# Mutating a nanobody against a Helobdella robusta RRM domain-containing protein

Target sequence: EVDGRSIWVGNVDYGATLKGMNKHFEQCGLIKSTKILRDKYSGKPKGFAYIEFLDVVSIKLALKLNESLFCGRQIKVTAKRTNIHGLSTTDRKPRGRGIRSRG

Starting nanobody (both chains are numbered sequentially): QVQLQESGGGLVQAGGSLRLSCAASGRTSSIYSMGWFRQAPGKEREFVAAIRLSSGSTYDADSVKGRFAISRDNAKNTVYLQMNSLKPEDTAVYYCAALVPRSGSLKYSARTYWGQGTQVTVSS

The predicted pose of the binder on its target:
Amino acid sequence: EVDGRSIWVGNVDYGATLKGMNKHFEQCGLIKSTKILRDKYSGKPKGFAYIEFLDVVSIKLALKLNESLFCGRQIKVTAKRTNIHGLSTTDRKPRGRGIRSRG
Amino acid sequence: QVQLQESGGGLVQAGGSLRLSCAASGRTSSIYSMGWFRQAPGKEREFVAAIRLSSGSTYDADSVKGRFAISRDNAKNTVYLQMNSLKPEDTAVYYCAALVPRSGSLKYSARTYWGQGTQVTVSS
Repeated sequence: EVDGRSIWVGNVDYGATLKGMNKHFEQCGLIKSTKILRDKYSGKPKGFAYIEFLDVVSIKLALKLNESLFCGRQIKVTAKRTNIHGLSTTDRKPRGRGIRSRG
Repeated sequence: QVQLQESGGGLVQAGGSLRLSCAASGRTSSIYSMGWFRQAPGKEREFVAAIRLSSGSTYDADSVKGRFAISRDNAKNTVYLQMNSLKPEDTAVYYCAALVPRSGSLKYSARTYWGQGTQVTVSS
């Protein structure tokens, strides 16, 4: 369920901060946690982050920030996990009754 | 616009209780959810609890589960955080937040409004 309320954010500038990430994504909903991933030994950023929202509805809004400009870079935003209905790692979707791709 | 005012903070002994209030004013009918965050000195702000105003559904951080309870008034413009079994680790500035969707729904985007904070200090 936590993964169902979370996004993965890629292409994150090494100068990005938790405060800056939160400010960028607050338009999508209340944020429970943000983690900018860093190499454990060197402390250098890995270039991506996870954000967990309080409500799954925020994922739809967050996916609209894919390719938005943040810290001078176009970030990648995808859903972190597997329980989100209709979301996949490919753009292939079941045909039919009411399931549409997300933006 | 939405303005938020927290109250109810103070000094309390470990094991004690406090009740925080957050009163919203302005365009309060557009608020989707409200919640509480806290920030201890030298730490990042962290989520505490939230409530979706339409349904009354609540969300709690693991660190406060079973000890804190968020609730709302009948008019849905004030939320409360009942804090029981307080620990020194709960010492922080507590901030109220409100999520307001653009156009009355989360279809497009939303905005988060923050209060100024209220200090809670738990002595051992």

All structures and binding effects here are model predictions, not experimental findings.

## CDR3 and the target's helices

Round 1. Binder Thr112 packs against target Glu26 and hydrogen-bonds to its backbone. Is T112H worth pursuing for binding?

Prediction: No, it binds worse, and no reliable pose emerges. A bulky ring probably cannot replace the short hydroxyl side chain so near the target backbone.

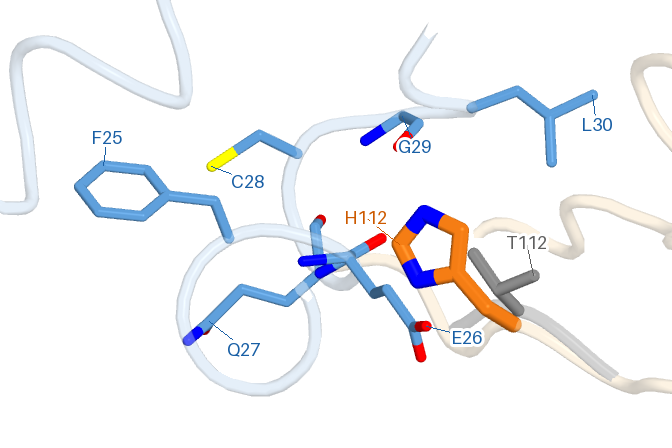
T112H overlaid on the parent's pose near target Glu26, with the old side chain gray, the new one orange and target residues blue. Only one of the repeated predictions is pictured each time, with dashes for its possible hydrogen bonds; only those that persist from model to model count as bonds in the text.

Round 2. Binder Leu106 rests on target Val57 and Leu61. Would one anticipate weaker binding from L106Y?

Prediction: Yes, weaker, with an uncertain pose. This hydrophobic patch may not accommodate a rigid ring with a polar tip.

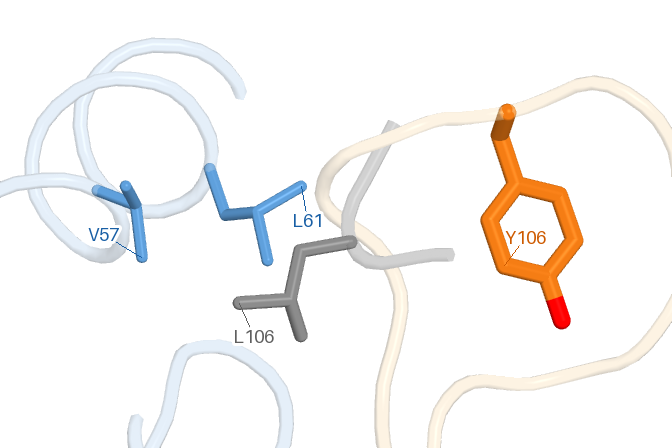
L106Y overlaid on the parent's pose beside target Val57 and Leu61.

Round 3. Suppose L106M replaces that same leucine. Is that an upgrade?

Prediction: Yes, a large one, and it becomes the parent. Met106 packs only on target Val57, while binder Tyr59 gains packing on target Leu54. A flexible chain may let the nanobody settle differently, though the contacts hardly explain so large a gain.

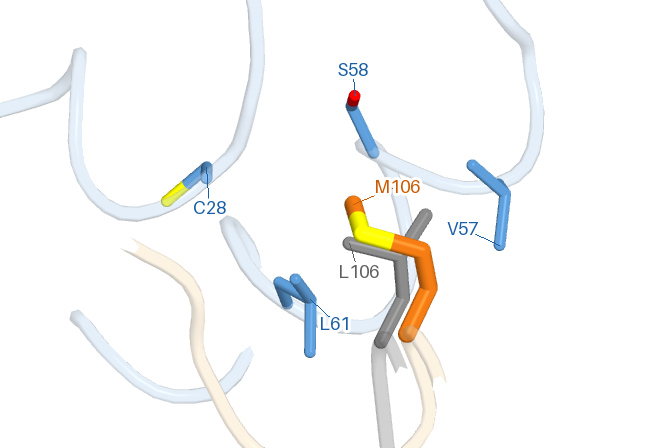
L106M beside target Val57 and Leu61.

## CDR2 and target Asp55

Round 4. Binder Arg52 forms a salt bridge with target Asp55. Up, down or flat: how does R52G affect binding?

Prediction: Far down, with no dependable pose. Glycine removes the charge pairing and may also loosen the loop.

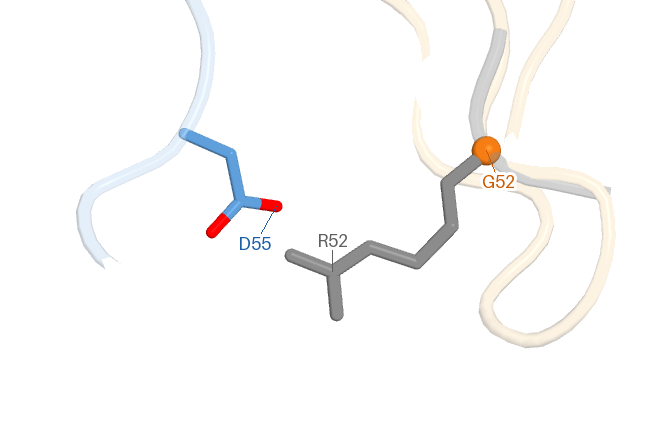
R52G overlaid on the parent's pose near target Asp55.

Round 5. Binder Ala50 only grazes target Leu30 and Leu54. Does A50Y tighten or loosen the modelled complex?

Prediction: It tightens it and is carried forward. Tyr50 packs on both leucines and Asp55, and hydrogen-bonds to Asp55; binder Thr112 also gains packing on Leu30. The ring likely fills empty space while its hydroxyl finds a partner.

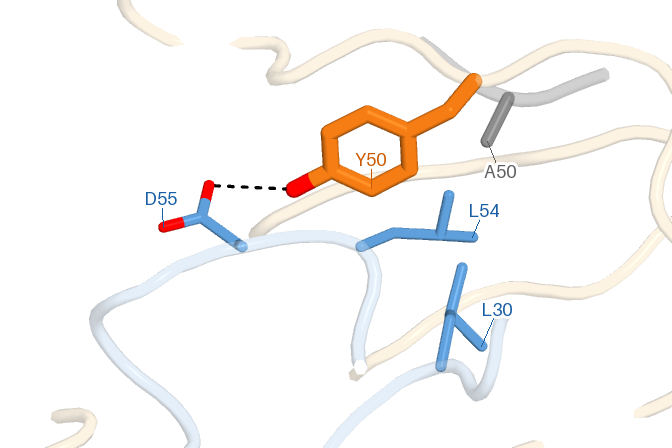
A50Y among target Leu30, Leu54 and Asp55.

## Around target Gln27, Leu30 and Asp55

Round 6. Binder Ser33 skims target Leu30, Leu99 packs on Gly29 and Leu30, Lys107 makes a backbone hydrogen bond with Lys64, and Thr112 holds Glu26 and Leu30. Should S33D, L99R, K107I and T112S together bind worse than the parent?

Prediction: Yes, far worse, without a credible pose. New charges beside hydrophobic Leu30 are a plausible cause, but no mutation is isolated.

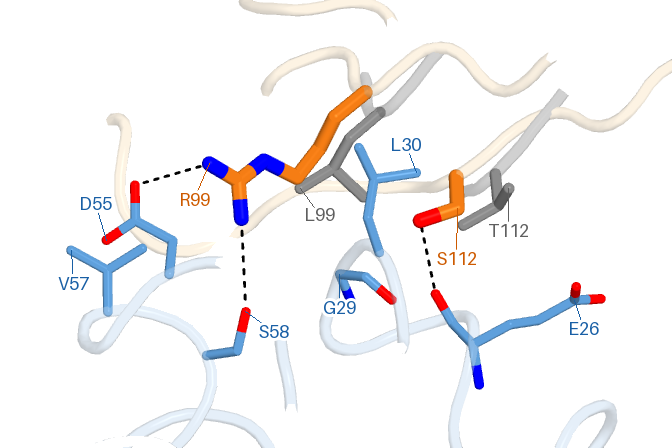
L99R and T112S near target Glu26, Gly29 and Leu30.

Round 7. Binder Ala110 and target Gln27 share a hydrogen bond between their backbones. Is A110G worth pursuing?

Prediction: No, it binds worse. The bond survives, so the contacts do not explain the drop; added loop flexibility might.

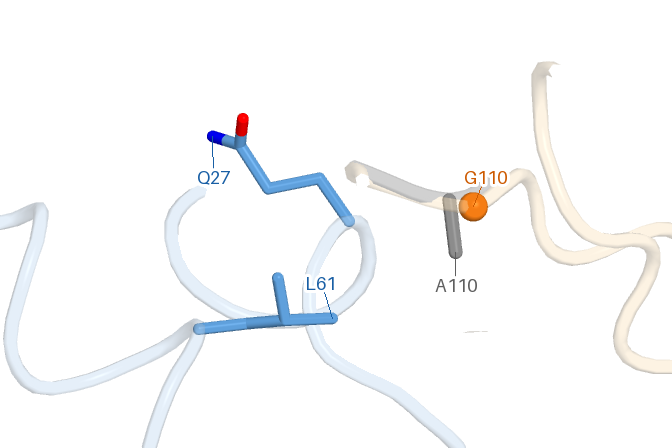
A110G near target Gln27 and Leu61.

Round 8. Binder Tyr50 covers target Leu30 and Leu54 and hydrogen-bonds to Asp55. Would one anticipate weaker binding from Y50I?

Prediction: Yes, much weaker. Ile50 retains both leucines, and binder Phe37 gains packing on Leu30, but this position loses Asp55. Like alanine, isoleucine lacks the reach and hydroxyl that appear to matter here.

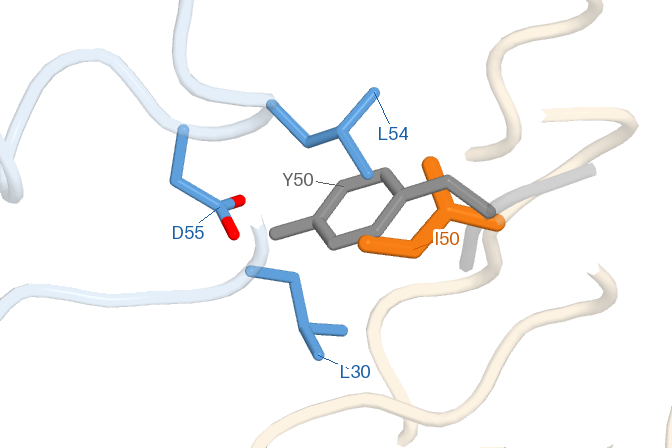
Y50I among target Leu30, Leu54 and Asp55.

Round 9. Suppose A110D replaces the binder alanine whose backbone bonds to target Gln27. Is that an upgrade?

Prediction: No, a steep downgrade, and the pose becomes unreliable. A carboxylate may be costly to bury so close to the target's helix.

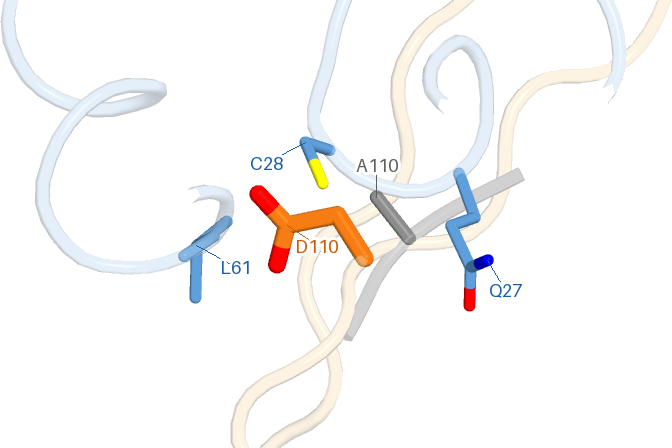
A110D near target Gln27, Cys28 and Leu61.

Round 10. Binder Tyr32, in CDR1, lies against target Val57. Up, down or flat for binding with Y32R?

Prediction: Far down. Arg32 keeps Val57 and forms a salt bridge with Asp55, but binder Arg52 loses its own. The binder's Glu44 and Lys107 also lose their contacts with target Leu18 and Lys64, despite new packing by Phe37, Tyr59 and Ala97. The two arginines may compete for one aspartate.

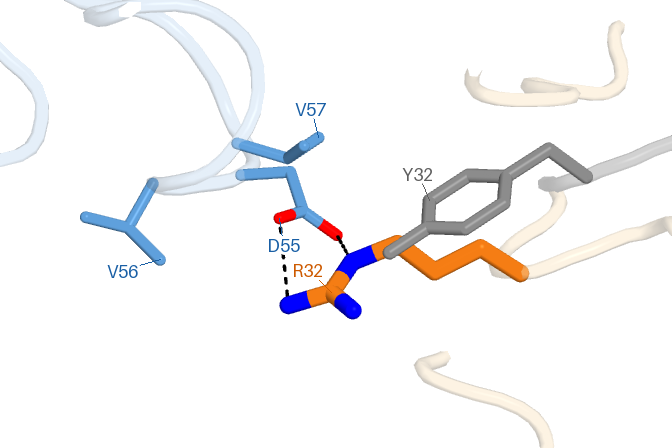
Y32R beside target Asp55 and Val57.

Round 11. Binder Ala97, at the base of CDR3, brushes target Leu30. Does A97P tighten or loosen the modelled complex?

Prediction: It loosens it. Pro97 packs on Leu30 and binder Phe37 gains target Leu54, but binder Leu99 loses Leu30. Proline may distort the loop's base, displacing a more useful contact.

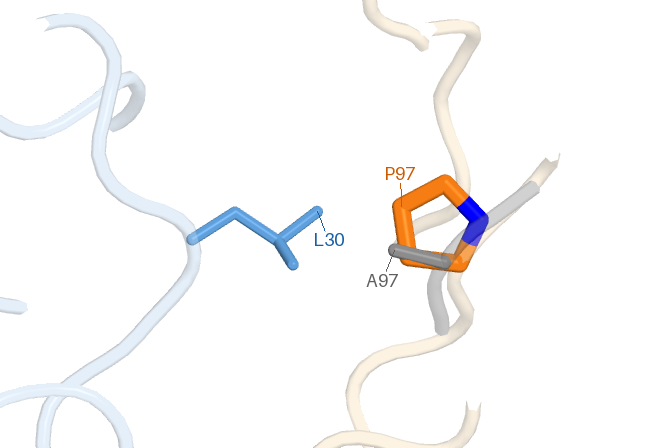
A97P beside target Leu30.

## Across the CDR loops

Round 12. Binder Tyr59 lightly touches target Leu54, Tyr108 grazes Leu61 and Lys64, and Ser109 grazes Gln27 and Leu61; Thr112 grips Glu26 and Leu30. Should Y59R, Y108W, S109Y and T112G together bind worse than the parent?

Prediction: Yes, much worse, with no trustworthy pose. Losing the threonine's hydrogen bond or placing arginine near target Arg5 and Lys32 could contribute, but the effects cannot be separated.

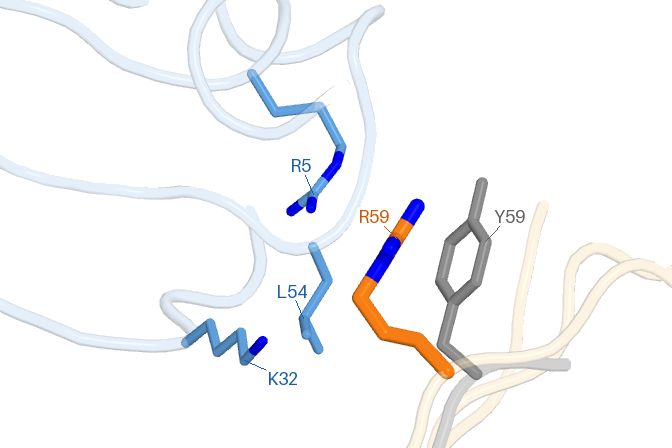
Y59R near target Arg5, Lys32 and Leu54.

Round 13. Binder Tyr32 packs on target Val57, and Tyr50 on Leu30, Leu54 and Asp55; Ser33 and Arg111 only brush Leu30 and Glu26, respectively. Is combining Y32Q, S33D, Y50H and R111W worth pursuing?

Prediction: No, it binds far worse and has no settled pose. Removing both tyrosines plausibly strips useful packing, though any of the mutations could be responsible.

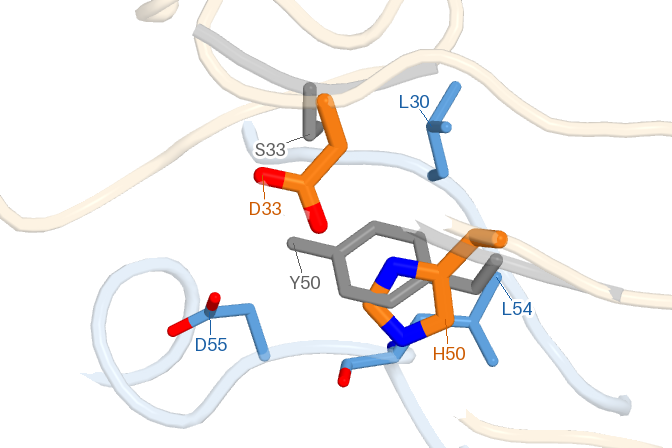
Y50H and S33D overlaid on the parent's pose near target Leu30, Leu54 and Asp55.

Round 14. Binder Lys107 has its backbone bond with target Lys64, and Thr112 bonds to Glu26; Tyr108 skims Leu61 and Lys64, and Arg111 skims Glu26. Would one anticipate weaker binding from K107R, Y108F, R111Y and T112I together?

Prediction: Yes, much weaker. Ile112 packs on Glu26, Gly29 and Leu30, but both hydrogen bonds vanish, as does binder Trp114's packing on Glu26. The other new residues make little or no contact. Added hydrophobic packing seems a poor substitute for these polar anchors.

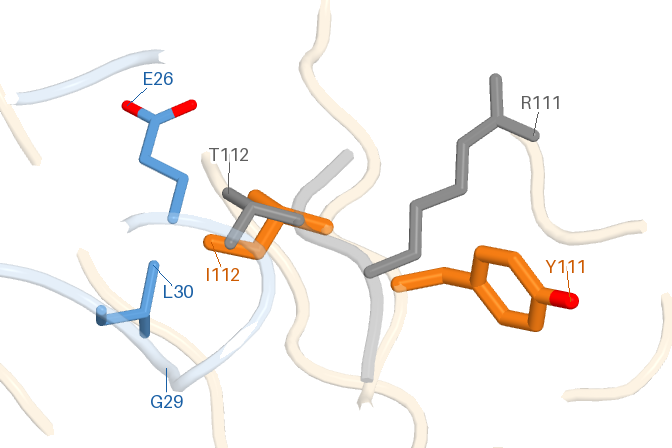
T112I and R111Y near target Glu26, Gly29 and Leu30.

Round 15. Binder Leu99 packs on target Gly29 and Leu30, and Met106 on Val57; Ser109 grazes Gln27 and Leu61, and Ala110 bonds to Gln27's backbone. Suppose L99F, M106L, S109R and A110G arrive together. Is that an upgrade?

Prediction: Yes, and all four enter the parent. Phe99 spreads across target Gln27 through Leu30 and reaches Leu61. Arg109 hydrogen-bonds to Gln27 and packs on it, Cys28 and Leu65. Leu106 and Gly110 preserve their predecessors' contacts, and binder Tyr32 gains a hydrogen bond to Asp55. Since leucine at 106 and glycine at 110 each fared worse in earlier comparisons, Phe99 and Arg109 are the likelier contributors, though neither is tested alone.

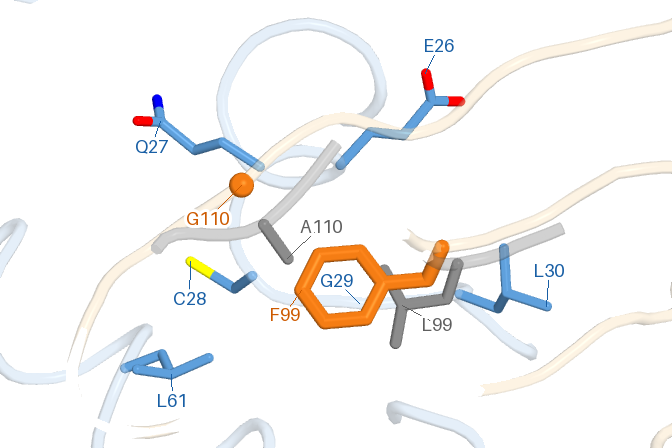
L99F and A110G near target Gln27, Leu30 and Leu61.

Round 16. Binder Phe99 spans target Gln27 through Leu30 and Leu61, and Thr112 bonds to Glu26; Ser33 brushes Leu30, and Arg111 brushes Glu26 and Gln27. Up, down or flat for binding with S33A, F99N, R111L and T112V?

Prediction: Far down, and the pose moves. Asn99 holds only Leu30, bonding to its backbone. Leu111 and Val112 add packing, but valine cannot keep threonine's hydrogen bond. Also lost are binder Tyr32's bond to Asp55, Arg45's salt bridge with Glu26 and Leu106's packing on Val57. Losing the ring and hydroxyl together may unseat CDR3.

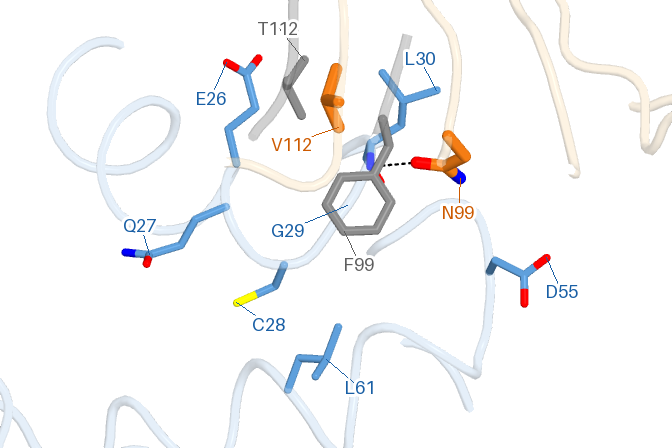
F99N and T112V near target Glu26, Leu30 and Leu61.

Round 17. Binder Tyr59 now hydrogen-bonds to target Lys32 and packs on it and Leu54. Does Y59F tighten or loosen the modelled complex?

Prediction: Neither; binding is about the same, and the parent stays. Phe59 loses the bond, keeps the packing and adds target Arg5, suggesting that the hydroxyl is dispensable.

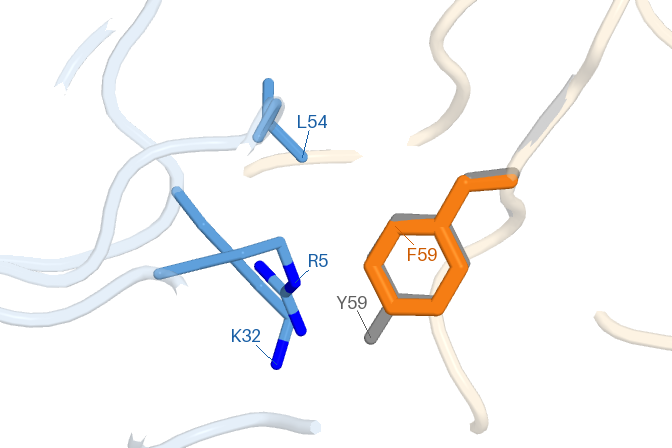
Y59F among target Arg5, Lys32 and Leu54.

## What this target wants

The best design comes from round 15 and carries A50Y, L99F, S109R and A110G, with position 106 back to leucine. It has a confidently modelled interface and is predicted to bind far better than the start.

Final sequence: QVQLQESGGGLVQAGGSLRLSCAASGRTSSIYSMGWFRQAPGKEREFVAYIRLSSGSTYDADSVKGRFAISRDNAKNTVYLQMNSLKPEDTAVYYCAAFVPRSGSLKYRGRTYWGQGTQVTVSS

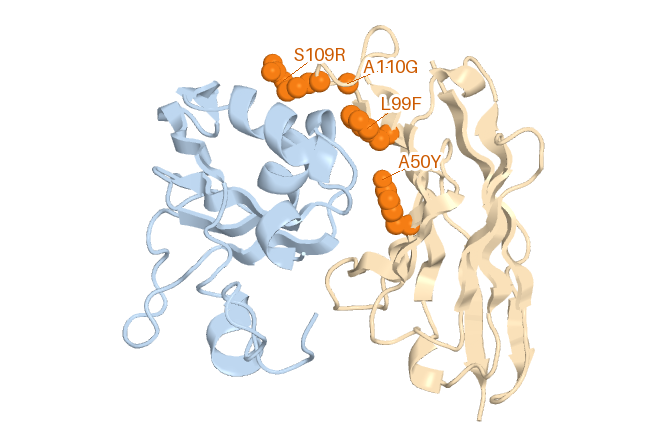
The final complex, with the target pale blue, the binder pale orange and side chains that differ from the start as orange spheres.

The predictions favor aromatic cover around target Leu30: tyrosine at binder position 50, which also bonds to Asp55, and probably phenylalanine at 99. Target Asp55 is best served by keeping binder Arg52 and Tyr32 alongside Tyr50. At the target's Glu26 and Gln27, they favor binder Thr112, a small uncharged residue at 110 and probably Arg109. Position 106 suits methionine or leucine against target Val57, while 59 accepts tyrosine or phenylalanine.

They disfavor tyrosine at binder position 106, arginine at 32, proline at 97, aspartate at 110, and replacing Tyr50, Arg52 or Thr112 with side chains that give up their polar contacts.